# Mutating a minibinder against an archaeal proteasome subunit

The starting design was a 63-residue minibinder, two helices joined by a loop, lying against a mostly helical surface of proteasome subunit alpha from Methanoculleus marisnigri.

Target: MQPQYQMGYDRAITVFSPDGRLYQVEYAREAVKRGTTAVGIKCSEGVVLIVDKRVTSRLLEPVSIEKIFKIDAHIGVASSGLVGDARSLVDRARVESQINRVSYNEPINVEILAKKLCDHMQTYTQFGGARPYGTALLIAGVSDGEARLFETDPSGTLLEYKATGIGTGRPAVIKTFEDEYQEDADFSGAIRLGIKALHAATEGKLDVSAIEIGVVSIETGEFRKMEKDEVKAYVDQFEE

Starting design: PSEEELFEAGLPELVERLFERSLDYPDDLSEGGKKSFKKLFTKEMTKHLRKEFKKYMEEKEKQ

Computed backbone of the complex, before any changes:
């Protein structure tokens, strides 16, 4: 017996059909596409993460938005999609990082952390009874004096980028980076480019109070979130 | 007391100390978030340390 009247909307299809796992992954990807915009930019001095916390859906509660997370001294993450899913992944990343320190007496390698998160997310695309994570992550860090930037999505795909974006503004961000990205920029140049990309993605409506910036420095090996007044200075410079 | 008994007796305190050090990095945890993170950390770290201890004992038995 098949319930025919709810094709495409009814999660019950996923319980009875292997093809339904593909629909759940696509629905999780839609949550990311409707999420807030985040960008990551690798530059000469490290990696910059910038998020725009402005809600693009009036159904999303803005107070619940935390988009940049420090995983370990040398690793930060930006997220887009479902907030609860992002927090779950952040908690797991923090645990994996500490396990690595206990086991090897050294900070976790950024790529290894990214792979562990990707593997964990993939288990949620392969088993019935649990839905995929509805979150994409940008993972930024420094290992062995090298800056690295990774992206993962609900399918558990892991890709390394020089610069990229996730969330609703991804197409505009990618276009801006394809036109203007320069590997040899310093932090200031990379931050200005990221704000320009967000400006394009928001059709010229940046809100300083919704912008967060994090950087991880090759020189210090440390990830930090910028203070509000420093963020404001960069956004004000981009004035029209 | 056996090595196994000493390890198990000390394990909760070791995990607690490791958890306290893990808080040097997060800058976003509320009290509820800290409790949730502590629960996950304690579970996974305890599991990991027991696995490493088992491996140590198996290697020692080969001697």

On the binder's second helix, Phe37, Leu40, Phe41, Glu44, Met45 and His48 covered the target from Asp91 to Ser103, including the nonpolar Val95, Ile99 and Val102. The first helix contributed Leu18, Ser22 and Tyr25. In the loop, Pro26 rested on target Arg94, while Asp27 formed a salt bridge with target Lys225, and Asp28 with target Arg87 and Arg94.

All structures here, and all gains, losses and ties, were computed rather than measured. Each trial was compared with the reference, the best design up to that point.

## Trial 1: G33E

With G33E, predicted association probably deteriorated. Gly33, in the second helix, had no stable partner, whereas glutamate formed a salt bridge with target Arg87. However, the binder shifted, lifting Leu18 off target Val102 and Tyr25 off target Asp72 and Ala73. The new charge pair may not have repaid that loss, and the starting design remained the reference.

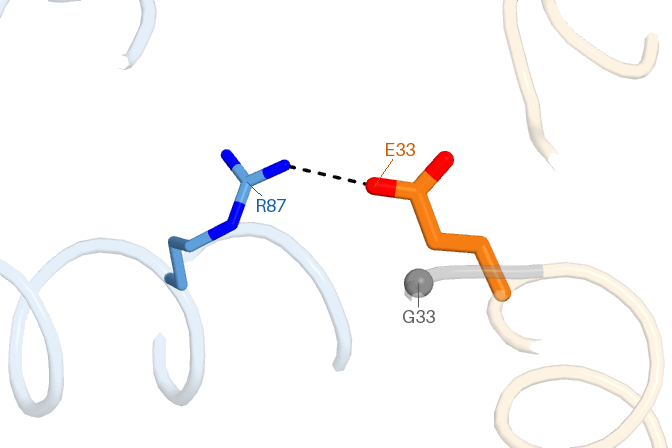
G33E beside target Arg87, with the old residue gray, the new one orange and the target blue. In every panel, a dashed line is a polar contact in that particular model; a bond that most other predictions lack is treated as absent in the text.

## Trial 2: F37Y/K38E/E61K

F37Y/K38E/E61K was predicted to render the binder more potent, and became the reference. Like phenylalanine, Tyr37 lay against target Asp91, Arg94 and Val95; its added hydroxyl may suit that partly charged patch. Positions 38 and 61, also in the second helix, reversed charge without engaging the target. No single mutation could be credited.

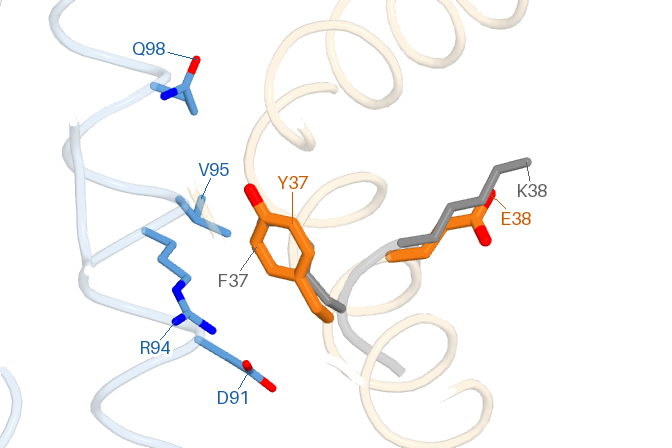
F37Y/K38E with target Asp91, Arg94, Val95 and Gln98.

## Trial 3: E16K

E16K retained the reference's predicted affinity. Neither side chain at this first-helix position made lasting contact with the target, which may explain why the charge reversal mattered little. It was not kept.

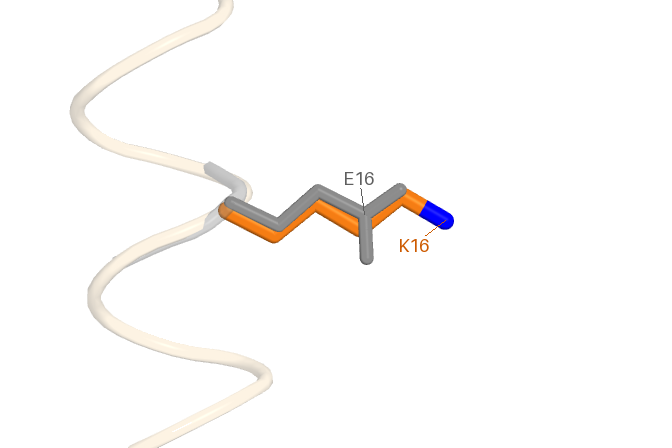
E16K, with no target residue near enough to draw.

## Trial 4: Y25R/P26I/H48K

Following Y25R/P26I/H48K, the complex showed severely impaired predicted binding, and the set was dropped. In the reference, Tyr25 touched target Asp72, Ala73 and Gln98, Pro26 met target Arg94, and His48 lay on target Ile99 while hydrogen-bonding to Ser103. The mutant could not be placed reliably, so its contacts could not identify the cause.

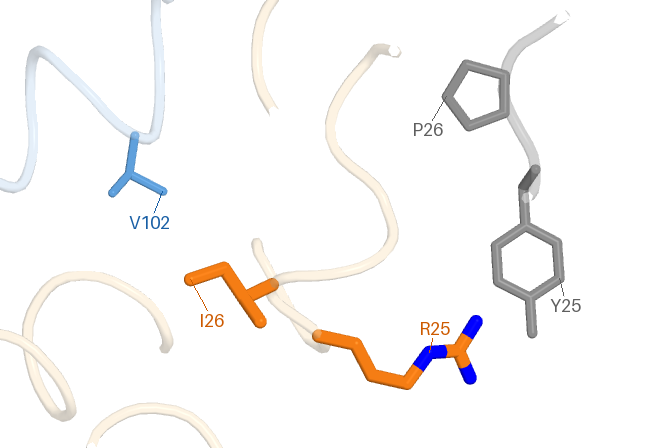
Y25R/P26I and target Val102, with the old binder overlaid on the new pose.

## Trial 5: Y25N/D27E/F41S

Y25N/D27E/F41S made for a far worse predicted binder and was discarded. It removed the Tyr25 ring, lengthened the acid paired with target Lys225, and put a small polar serine where Phe41 had covered target Val95 and Gln98. Lost aromatic packing was a plausible cause, although no dependable pose emerged.

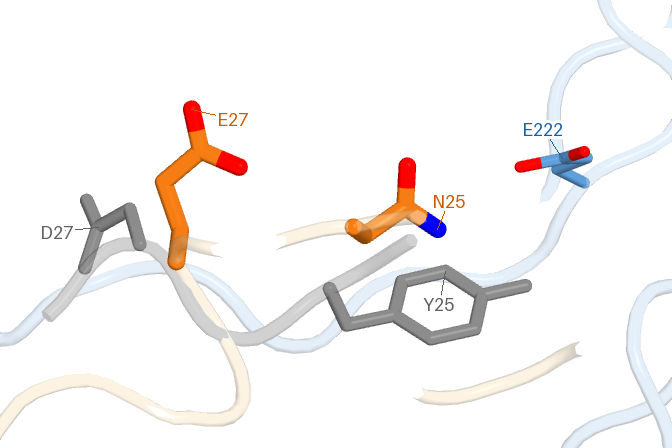
Y25N/D27E and target Glu222, with the old binder overlaid on the new pose.

## Trial 6: D27S/Y37D/L49F

With D27S/Y37D/L49F, modelled association deteriorated sharply, so the reference stood. Serine removed the charge facing target Lys225, aspartate replaced the ring beside target Asp91, and phenylalanine enlarged a residue that had only grazed target Val102. Lost packing and repulsion between acids may have contributed, but the new arrangement was uncertain.

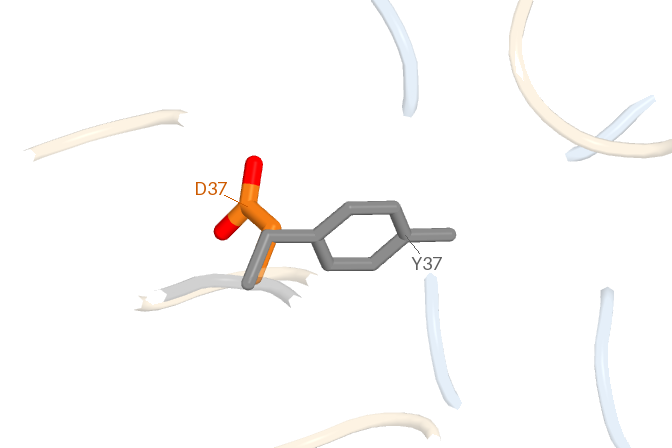
Y37D, with the old binder overlaid on the new pose and no target residue within drawing range.

## Trial 7: A9L/Y25E/F41Y

A9L/Y25E/F41Y was predicted to leave the binder about equally potent, and was not adopted. Position 9 stayed off the interface. Glu25 still touched target Asp72 and Ala73 and added a salt bridge to Lys70, while Tyr41 preserved the packing against target Val95 and Gln98. Binder Glu44 lost its salt bridge to target Arg92, so gains and losses may have cancelled.

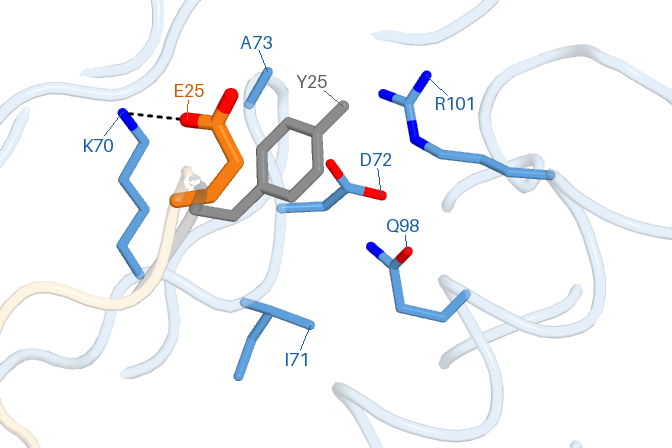
Y25E with target Lys70, Asp72, Ala73 and neighbours.

## Trial 8: L40Q

L40Q greatly diminished predicted affinity and was rejected. Leu40, in the second helix, had nestled against target Asp91, Arg92 and Val95. Glutamine kept the latter two, but both it and binder Tyr37 lost target Asp91, and binder Asp27 parted from target Lys225. New hydrogen bonds from binder Tyr25 apparently did not compensate. Despite its charged surroundings, this site seemed to favor a nonpolar side chain, which can pack on valine and on the carbon stems of charged residues.

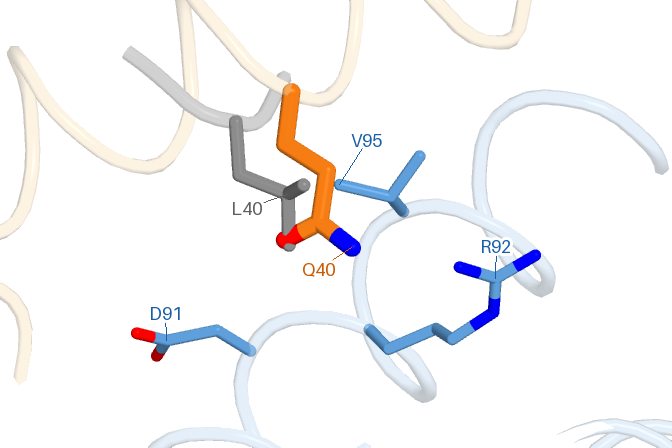
L40Q with target Asp91, Arg92 and Val95.

## Trial 9: M45L

Following M45L, computed binding was severely impaired, so methionine stayed. Met45 had stretched from the second helix across target Gln98, Ile99 and Val102; leucine reached only Ile99. Binder Ser22 also left target Gln98, and binder Tyr25 left target Asp72 and Ala73. Methionine and leucine are both hydrophobic, which suggested that the longer, unbranched, flexible shape mattered.

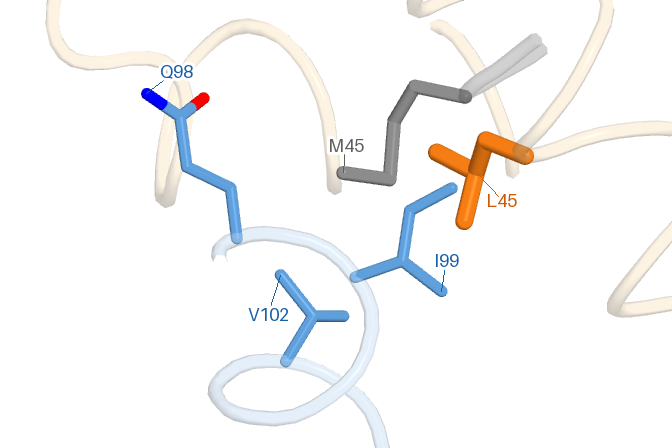
M45L with target Gln98, Ile99 and Val102.

## Trial 10: R17K/G32E/G33E

R17K/G32E/G33E made for a better predicted binder, which became the reference. Positions 17 and 32 had no stable target partners before or after, and Glu33 only brushed target Arg87 and Asp91. Binder Asp27 switched its salt bridge from target Lys225 to Lys70.

These contacts did not clearly explain the gain. Replacing flexible glycines may have steadied the second helix, but G33E alone had probably hurt the starting design, so any benefit from it would have depended on the surrounding sequence.

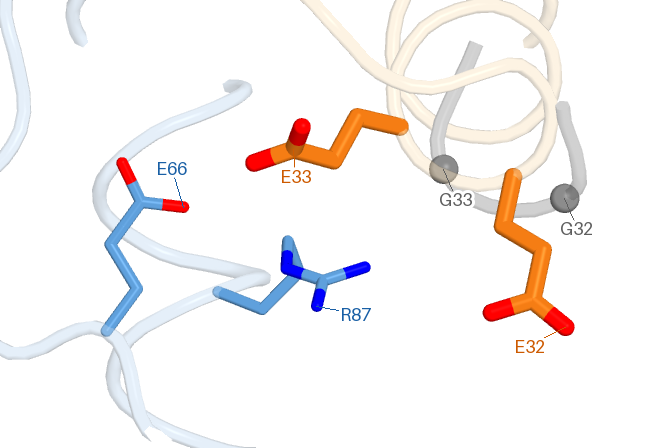
G32E/G33E with target Glu66 and Arg87.

## Trial 11: D27Q/L29Q/L40W

With D27Q/L29Q/L40W, predicted association fell steeply, and none was kept. The loop lost the charge paired with target Lys70 and a leucine that had skimmed target Arg94. Tryptophan may have been too bulky for the space Leu40 had filled, but without a trustworthy pose this remained conjecture.

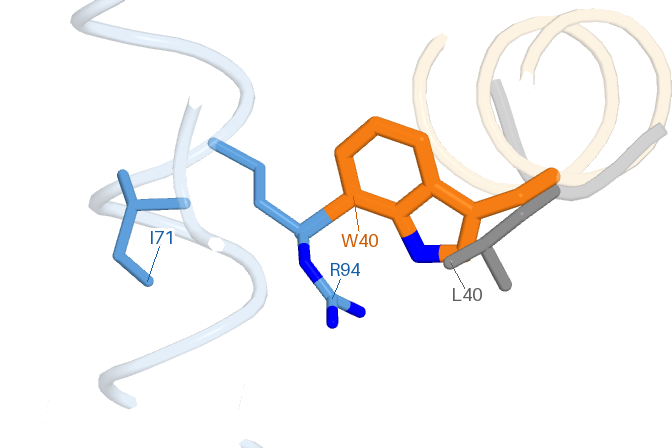
L40W and target Ile71 and Arg94, with the old binder overlaid on the new pose.

## Trial 12: L18V/Y37D/H48F

L18V/Y37D/H48F was predicted to render the binder far less potent, and was set aside. It shortened the side chain on target Val102, removed the ring on target Arg94 and Val95, and eliminated the hydrogen-bond partner of target Ser103. The binder's placement was unresolved. Y37D had now appeared in two large losses, though never alone.

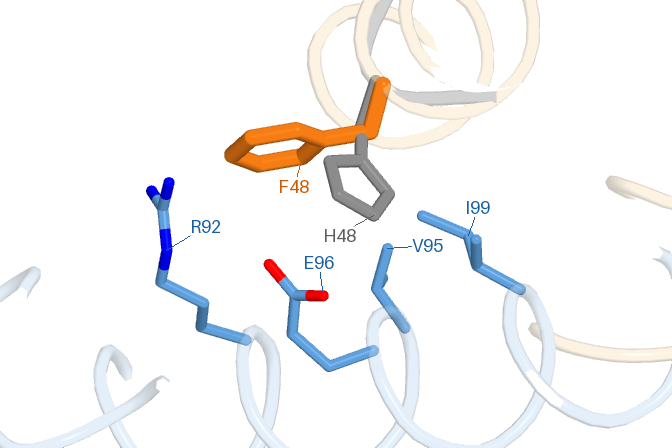
H48F and target Arg92, Val95, Glu96 and Ile99, with the old binder overlaid on the new pose.

## Trial 13: K17R/E33G/H48F

K17R/E33G/H48F roughly retained predicted affinity, leaving the reference in place. Phe48 kept target Ile99 and traded the hydrogen bond to Ser103 for packing against Val102, suggesting that another ring could serve here. Of the restored residues, Arg17 stayed off the interface and Gly33 only grazed target Arg87. Binder Asp27 returned to target Lys225.

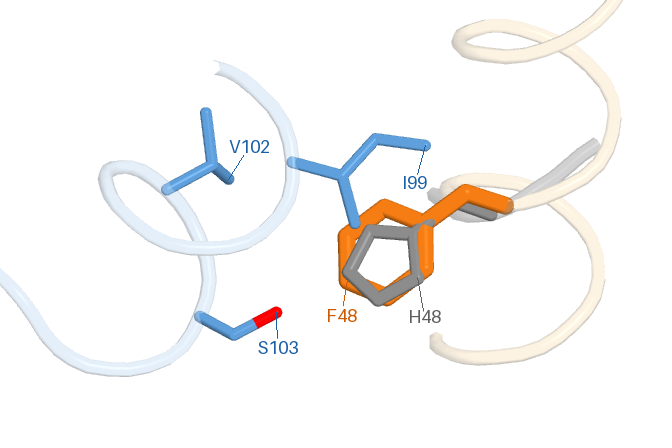
H48F with target Ile99, Val102 and Ser103.

## Trial 14: D24K/S36E/H48F

Following D24K/S36E/H48F, modelled binding was much weaker, and the set was dropped. Ser36 had hydrogen-bonded to target Asp91; glutamate lost that contact, perhaps through charge repulsion. Lys24 newly brushed target Gln98, and Phe48 met target Ile99, Ser103 and Tyr104. The binder shifted, pulling its Ser22 and Tyr25 off target Gln98. Because H48F had been tolerated in trial 13, suspicion fell more on its companions.

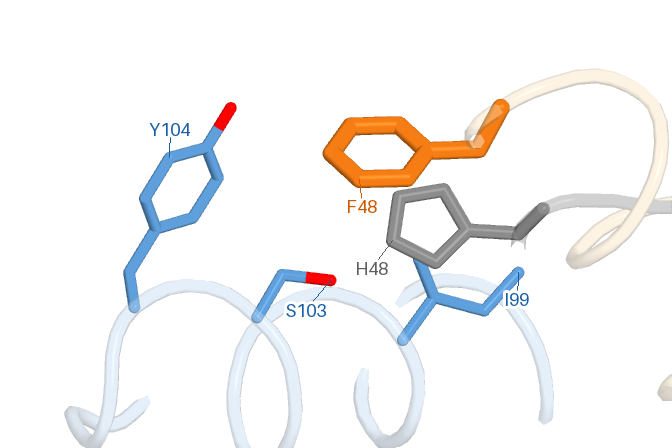
H48F with target Ile99, Ser103 and Tyr104.

## Trial 15: P26I

P26I made for a better predicted binder and was kept. The loop's proline had touched only target Arg94, whereas isoleucine also reached the hydrophobic Ile71. Binder Tyr25 gained a backbone-to-backbone hydrogen bond with target Ala73, and Tyr37 regained target Asp91, although Tyr25 left target Gln98 and Asp27 lost its salt bridge to target Lys70. A larger nonpolar side chain and a freer backbone may have improved the fit. The same mutation had been part of the large loss in trial 4, showing how a combination can hide a useful change.

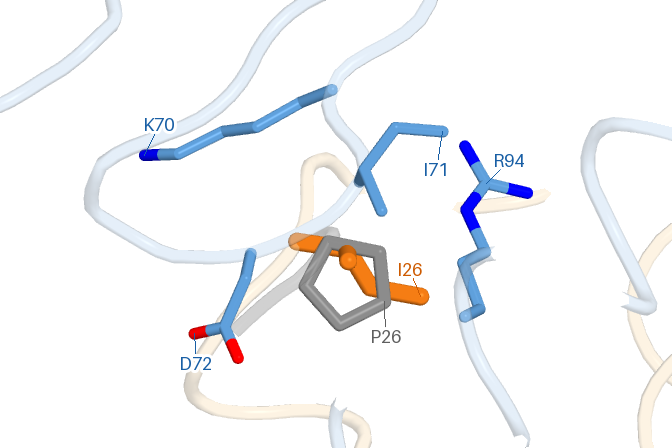
P26I with target Lys70, Ile71, Asp72 and Arg94.

## The final design

The best design carried R17K/P26I/G32E/G33E/F37Y/K38E/E61K and was predicted to bind far better than the start.

Final sequence: PSEEELFEAGLPELVEKLFERSLDYIDDLSEEEKKSYEKLFTKEMTKHLRKEFKKYMEEKKKQ

In its confidently modelled interface, binder Asp27, Glu33 and Glu44 formed salt bridges with target Lys225, Lys67 and Arg92, respectively.

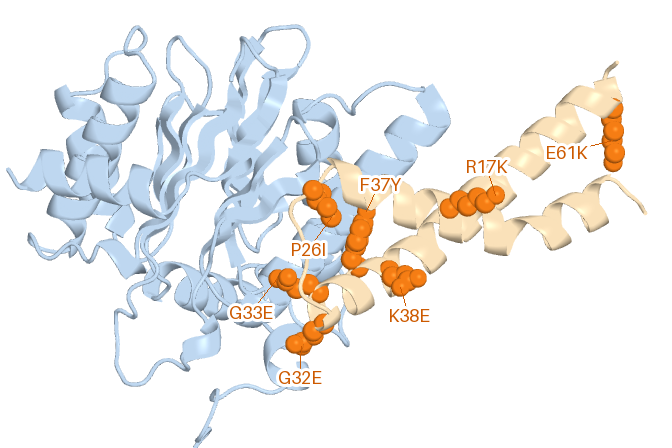
The final complex, target pale blue and binder pale orange, with mutated side chains as orange spheres.

## What the predictions favored

The predictions favored a hydrophobic helix face over target Val95, Ile99 and Val102. Single mutations gave the clearest evidence: nonpolar leucine at binder position 40, long and flexible methionine at 45 and, in the loop, isoleucine at 26 reaching target Ile71. Combined mutations suggested keeping aromatic rings at 37 and 41, histidine or phenylalanine at 48, a small hydrogen-bond donor at 36 facing target Asp91, and an acid at 27 near the target's lysines.

The predictions disfavored glutamine at binder position 40 and leucine at 45. Less certainly, they argued against acids at 36 or 37, tryptophan at 40, serine at 41, and new salt bridges gained at the expense of existing packing.